Client: The target is a TfoX N-terminal domain-containing protein from Bacteroidota.

Target sequence: MSYNQRLADRVRELLEDRDDVTEKAMFSGICFMVDEKMCICVTSTGLLCRVGASKAEEKLENTNCRQMINNGRTMKDFVYVDDTDVEKQQELRYWLSLCLEFNPLAKSSKKKK

Starting minibinder sequence: QDIEDMSDKERYRLFLANEGLREAFENSKTVEEFGSKISKEIEKMGLTEDAFVYYMLFLNEMHKAKLAAEAANQ

Predicted complex (target, then binder):
Amino acid sequence: MSYNQRLADRVRELLEDRDDVTEKAMFSGICFMVDEKMCICVTSTGLLCRVGASKAEEKLENTNCRQMINNGRTMKDFVYVDDTDVEKQQELRYWLSLCLEFNPLAKSSKKKK
Amino acid sequence: QDIEDMSDKERYRLFLANEGLREAFENSKTVEEFGSKISKEIEKMGLTEDAFVYYMLFLNEMHKAKLAAEAANQ
């Protein structure tokens, strides 16, 4: 079982002009880190997008995305997006742009030294 | 070592060391049930937000693979 490699390649292509991107692979997935902070991840079925709480709330109300929730720690900044909702490169570019817009505000355990 | 910097083998070993995660993995019949149980267990680990999200994704994908394998062998 592997992650959606074609989707990951599409994300990688959109990020190729940056010099602050690293990739952290996992079983059946890959997370793209921007400025050492989680930005967008590709899973077996789609994306996990870090767009920030305000944008996440907006998108949950008007699109087919889903919130990442747990009882003691609400992941307010994140939404899941199905791969079928980003089949066009322009759709993927849009979701990535939301993630990149939020990324400077994101918190990280690995802030620069 | 941060979870997002580990190998999958190391992450799996960390999973095996946690009784709550093992019990959730063995006993959950759906990905939804598993996700609910493991979020509670991972929260106890005191991880950063990135590490928490990353480990949730890792475990969920592993459980999806388990369920798919069980369906293929039944």

Consultant: Every structure and binding outcome here comes from prediction, not measurement.

Client: What does D5Q/L47D/T48Q do to the starting binder?

Consultant: The modelled interaction gets much weaker. In the parent, these binder loop residues all reach the target: Asp5 forms salt bridges with Lys24 and Lys110, the backbone of Leu47 hydrogen-bonds to Arg73, and Thr48 rests against Ser109. The variant cannot be placed reliably on the target, so its contacts are unknown, and no single mutation can be blamed. The starting design remains the parent.

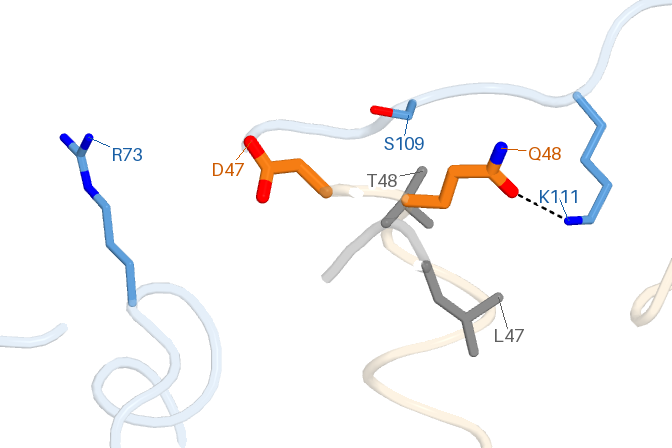
Binder mutations T48Q and L47D near target Arg73, Ser109 and Lys111, with old side chains in gray, new ones in orange and target residues in blue. Only one of the repeated predictions is pictured each time, with dashes for its possible hydrogen bonds; the text follows the consensus of the predictions, so the two can differ.

Client: What about Y54F, in the binder's fourth helix?

Consultant: This makes the modelled interaction much stronger. Binder Tyr54 hydrogen-bonds to the backbone of target Lys24 and Ala25 while nestling against Lys24, Met26, Cys31 and Met38. Phe54 gives up the hydrogen bonds and keeps that packing. The site is largely nonpolar, so burying a hydroxyl there may cost more than its bonds repay. Y54F is carried forward.

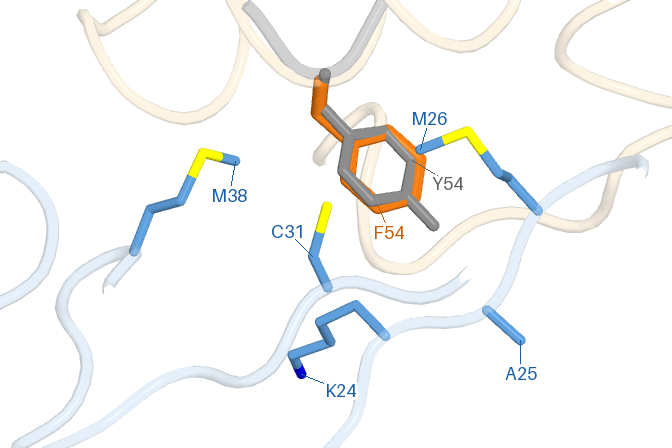
Binder Y54F with target Lys24, Ala25, Met26, Cys31 and Met38.

Client: How does D8Y, in the first helix, compare with this parent?

Consultant: Its modelled interaction is weaker. Binder Asp8 lies against target Met26 and Phe27 and hydrogen-bonds to the Phe27 backbone. Tyr8 retains only the packing with Phe27. Binder Phe54 picks up target Ala25, but that apparently cannot replace a small, well-placed hydrogen-bond acceptor. Asp8 stays.

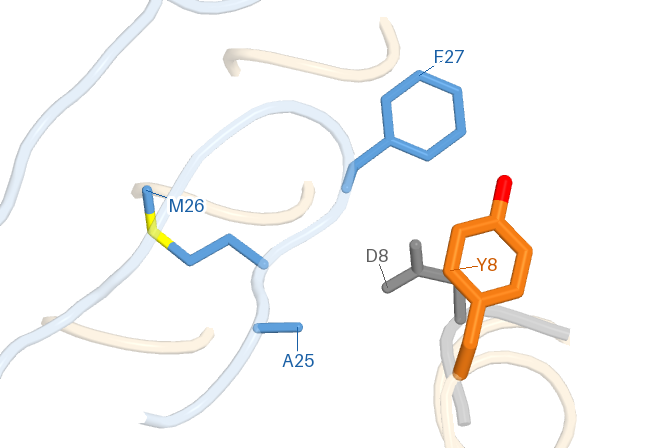
Binder D8Y beside target Ala25, Met26 and Phe27.

Client: And F58W, in the fourth helix?

Consultant: The modelled interaction weakens. Binder Trp58 touches target Met26 and Phe27, just as Phe58 does, but binder Asp8 loses its packing with both and its backbone hydrogen bond. The larger ring may disturb the patch that these two binder positions share. The parent keeps Phe58.

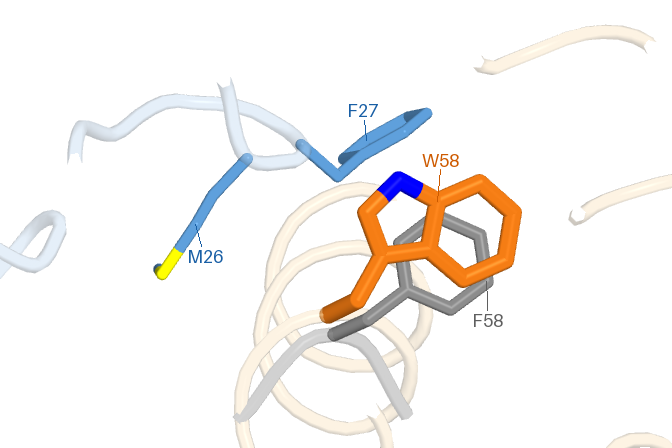
Binder F58W next to target Met26 and Phe27.

Client: What happens with D8P?

Consultant: The result is a far weaker modelled interaction. Binder Pro8 has no lasting contact with the target, so Asp8's hold on target Met26 and Phe27 is gone. Elsewhere, binder Glu4 leaves target Lys24 and hydrogen-bonds to target Ser109, while binder Met56 meets target Asn70. Proline lacks a backbone amide hydrogen and may distort the first helix, which could explain why it costs more than tyrosine. The mutation is dropped.

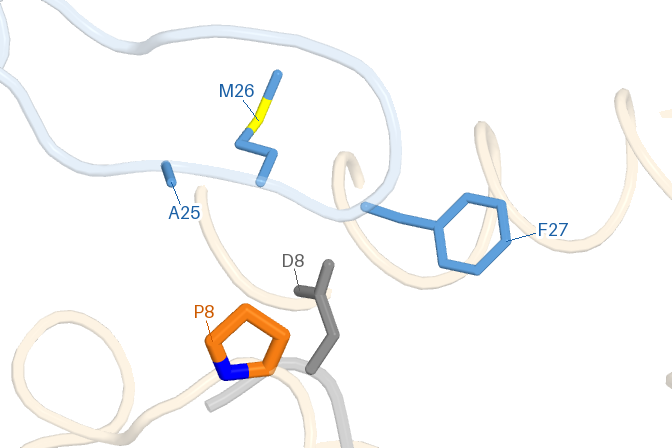
Binder D8P with target Ala25, Met26 and Phe27.

Client: How does K40H, in the third helix, fare?

Consultant: The modelled interaction is essentially unchanged. Binder Lys40 leans on target Asn71, which His40 only grazes. Meanwhile, binder Glu49 gains a salt bridge with target Lys107 and no longer sits close to the like charge of target Asp77. These shifts may cancel or simply matter little, and the parent retains Lys40.

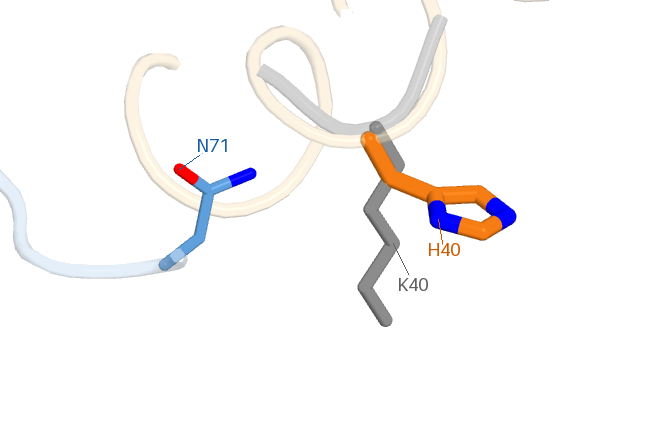
Binder K40H beside target Asn71.

Client: What does D2E do?

Consultant: It leaves the modelled interaction about where it is. Binder Asp2, in the opening loop, forms a salt bridge with target Lys110, while the longer Glu2 hardly reaches it despite having the same charge. This suggests the pairing contributes little, as is common for salt bridges near a flexible chain end. The parent is unchanged.

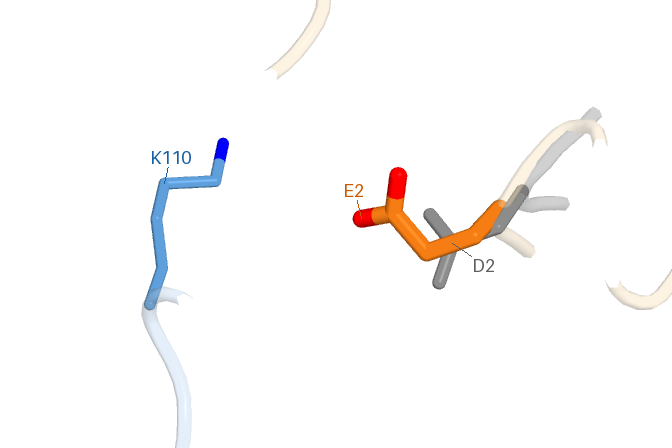
Binder D2E near target Lys110.

Client: What is the effect of F58I?

Consultant: The modelled interaction becomes much weaker. Binder Phe58 spans target Met26 and Phe27, whereas Ile58 reaches only Met26. Binder Asp50 also loses its packing against target Met38. Taken with the tryptophan variant, this points to a close fit: phenylalanine seems large enough to meet the target's aromatic ring without unsettling nearby contacts. Phe58 stays.

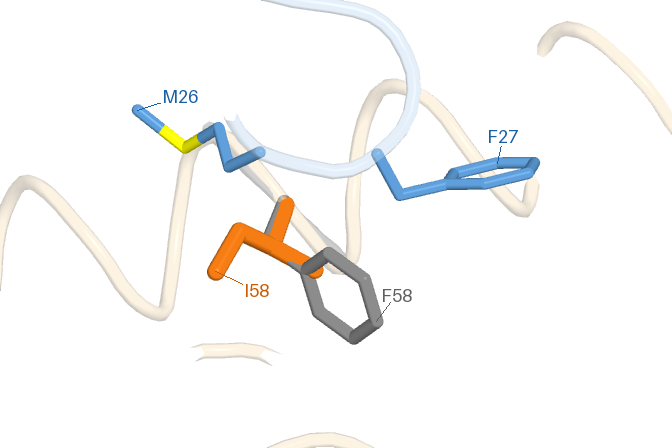
Binder F58I with target Met26 and Phe27.

Client: And V53M, also in the fourth helix?

Consultant: There is no real change in the modelled interaction. Binder Val53 sits among target Met38, Met68 and Phe78. Met53 keeps those partners and extends to target Thr74 and Met75, but binder Leu57 loses touch with target Tyr80. The gain and loss may offset each other, and Val53 is retained.

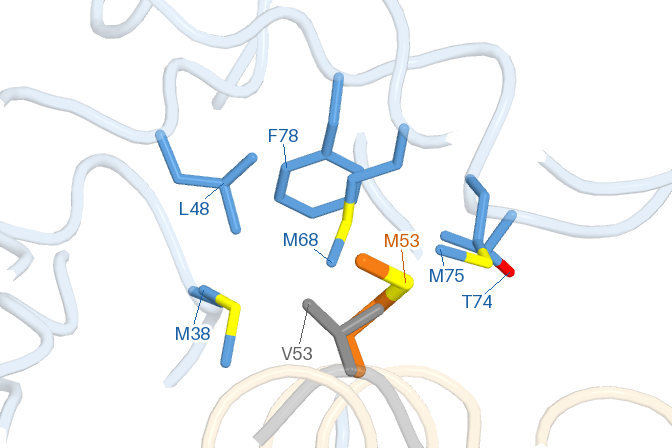
Binder V53M among target Met38, Met68, Thr74, Met75 and Phe78.

Client: How about L57Y, a turn further along?

Consultant: That weakens the modelled interaction sharply. Binder Leu57 fits against a hydrophobic group made of target Met26, Cys41, Leu48 and Tyr80. Tyr57 keeps only Met26 of these, turning to target Phe27 and Thr43 and hydrogen-bonding to the Phe27 backbone. Binder Asp8 and Phe58 both lose target Met26, and binder Glu61 loses its hydrogen bond to target Ser44. Tyrosine probably cannot fit where leucine does and disrupts its neighbours instead. The parent keeps Leu57.

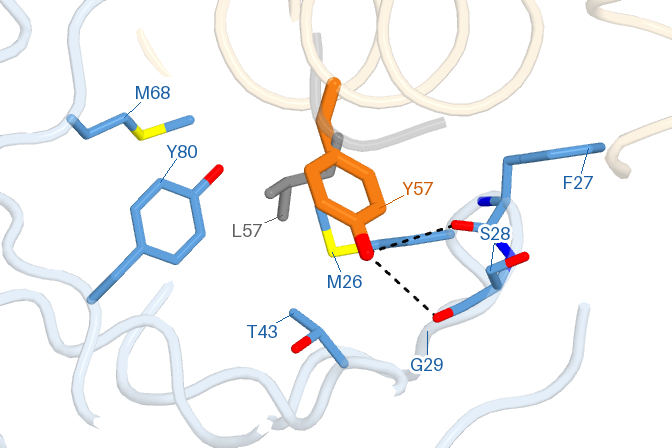
Binder L57Y with target residues including Met26, Phe27, Thr43 and Tyr80.

Client: What comes of D8N?

Consultant: The modelled interaction gets weaker. Although close to aspartate in size, binder Asn8 merely brushes target Ala25, Met26 and Phe27, and the backbone hydrogen bond disappears. Binder Val53 gains target Met75, evidently without compensating. Tyrosine, proline and asparagine all lose the same bond, which suggests that the target backbone is best served by aspartate's charged acceptor. Asp8 remains.

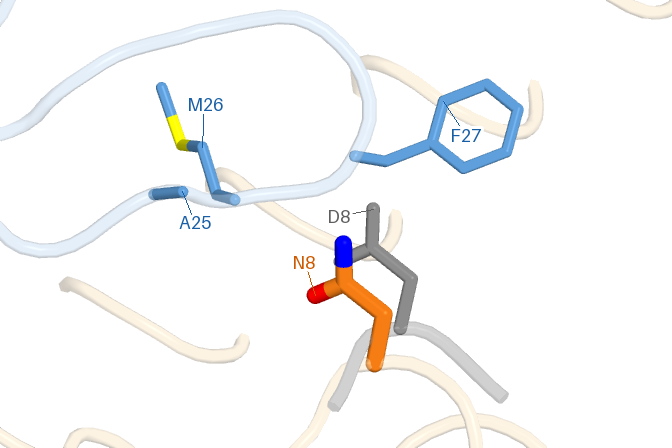
Binder D8N alongside target Ala25, Met26 and Phe27.

Client: Where does V53L rank?

Consultant: Its modelled interaction is far weaker than the parent's. Binder Leu53 keeps target Met38 and Phe78 but trades Met68 for Met75. Binder Asp50 also stops packing against target Met38, and binder Leu57 against target Tyr80. The methionine variant loses Tyr80 too without a net penalty, so that alone is an unlikely cause. Leucine's forked end may fit poorly where compact valine or flexible methionine can settle. Val53 stays.

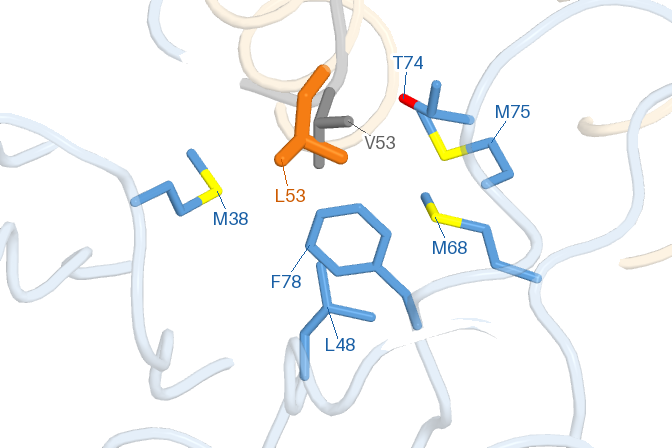
Binder V53L among target Met38, Met68, Met75 and Phe78.

Client: What about E4M, in the opening loop?

Consultant: The modelled interaction strengthens. Binder Glu4 lies against target Lys24 without a salt bridge; Met4 preserves that contact and adds target Met33. A flexible, nonpolar side chain plausibly suits both the hydrocarbon stem of the lysine and the nearby methionine. E4M joins Y54F in the parent.

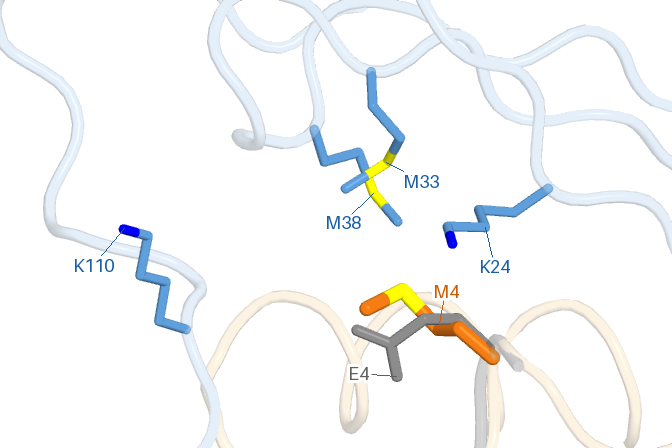
Binder E4M with target Lys24, Met33, Met38 and Lys110.

Client: How does D50Q, early in the fourth helix, turn out?

Consultant: It gives a weaker modelled interaction. Binder Asp50 forms a salt bridge with target Arg50, hydrogen-bonds to the target's Met38 backbone, and touches its Met33, Met38 and Ser109. Gln50 keeps the backbone bond and adds target Lys37 and Ser108, but loses Met33 and has only a neutral hydrogen bond to Arg50. The missing charge pair is the likeliest cost, and Asp50 is kept.

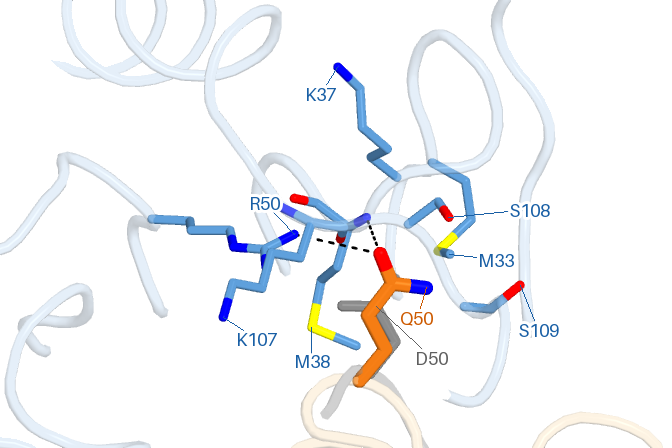
Binder D50Q near target Met33, Lys37, Met38, Arg50, Ser108 and Ser109.

Client: What does the combination S39A/M56F/N60E do?

Consultant: Together they make the modelled interaction stronger. In the binder's third helix, Ser39 only skims target Asn71, and Ala39 has no persistent partner. In the fourth, Phe56 settles against target Met68 and Ile69, which Met56 scarcely reaches, and Glu60 turns Asn60's faint contact with target Tyr80 into a hydrogen bond. Binder Glu61 and Lys64 gain hydrogen bonds to the target's Ser44 backbone and Thr45, respectively, while binder Leu57 loses target Met26 and Met68. Both the aromatic packing and the polar bonds could help, but no variant separates them. All three mutations enter the parent.

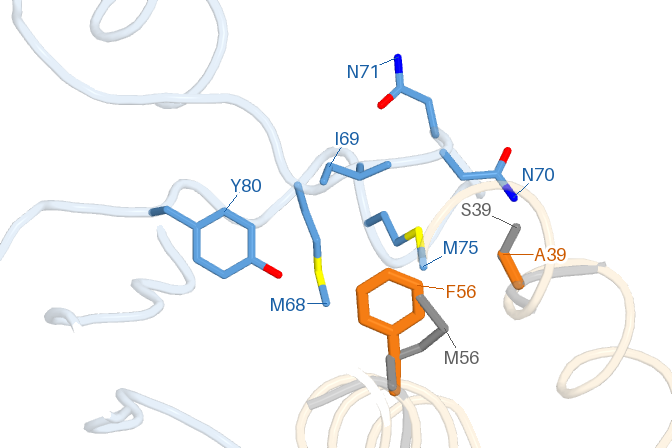
Binder M56F and S39A with target residues including Met68, Ile69 and Asn71.

Client: What happens with D5L?

Consultant: The modelled interaction is weaker. Binder Asp5 makes a salt bridge with target Lys24, whereas Leu5 has only a glancing contact there. Binder Leu57 regains target Met26, which apparently falls short of replacing it. Unlike neighbouring position 4, this loop position seems to need its negative charge, and Asp5 stays.

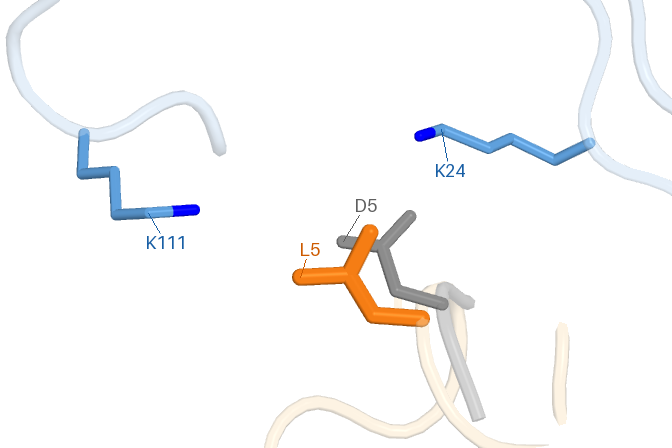
Binder D5L near target Lys24 and Lys111.

Client: And D5N/D8A/E49K?

Consultant: This variant has a much weaker modelled interaction. Binder Asn5 reduces the salt bridge with target Lys24 to a hydrogen bond, and Ala8 lets go of target Met26 and Phe27. Where binder Glu49 pairs with target Arg50, Lys49 brings a like charge close to it, although it also pairs with target Asp77 and touches Thr74. Binder Leu57 recovers target Met26 and Met68. The losses presumably outweigh these gains, but each mutation's share is unknown. None is carried forward.

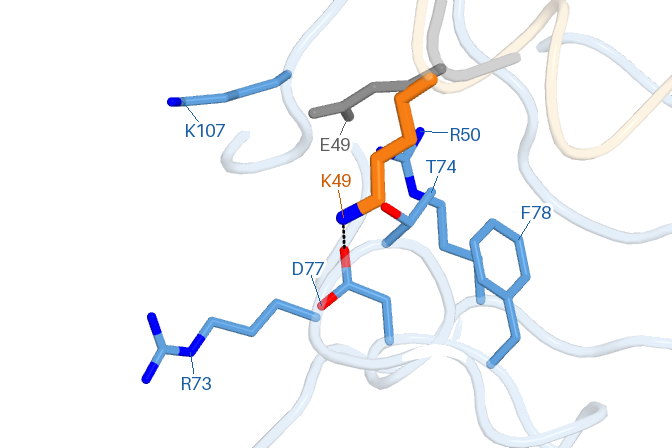
Binder E49K with target residues including Arg50, Thr74 and Asp77.

Client: Which design ranks best overall?

Consultant: The one carrying E4M/S39A/Y54F/M56F/N60E. Its modelled interaction is much stronger than the starting design's, and its interface is predicted with confidence.

Its sequence: QDIMDMSDKERYRLFLANEGLREAFENSKTVEEFGSKIAKEIEKMGLTEDAFVFYFLFLEEMHKAKLAAEAANQ

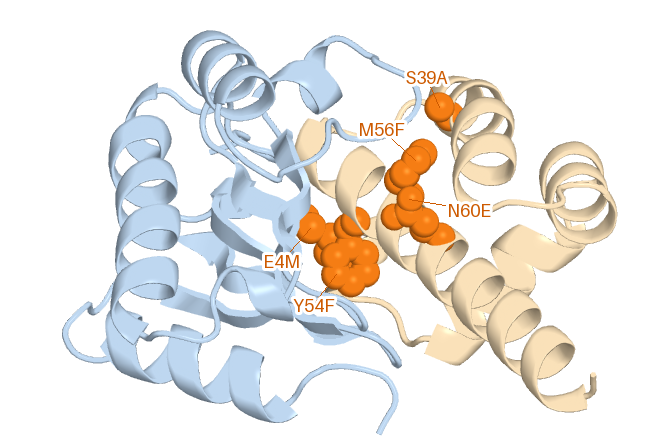
The whole final complex, with the target in pale blue, the binder in pale orange and side chains that differ from the start as orange spheres.

Client: So what does this target want from a binder?

Consultant: The predictions favor a closely fitted hydrophobic face on the binder's fourth helix. Phe54 meets the target's Met26, Cys31 and Met38; Phe58 its Met26 and Phe27; Leu57 its Cys41, Leu48 and Tyr80; and Val53, where methionine is tolerated, its Met38, Met68 and Phe78. Binder Met4 extends the nonpolar contact to target Met33.

Around that face, they favor acidic binder residues with specific partners: Asp8 for the target's Phe27 backbone, Asp5 for its Lys24 and Asp50 for its Arg50. Binder Glu49 beside target Arg50, Phe56 on target Met68 and Ile69, and Glu60 at target Tyr80 also look suitable, though their support comes only from combined mutations. Binder positions 2 and 40 seem less demanding.

The predictions argue against tyrosine at binder positions 54 and 57, leucine at 53, tryptophan or isoleucine at 58, and loss of the aspartate at 5, 8 or 50, especially to proline at 8. They favor side chains that fit their own site while leaving neighbouring contacts intact, above all around target Met26 and Phe27.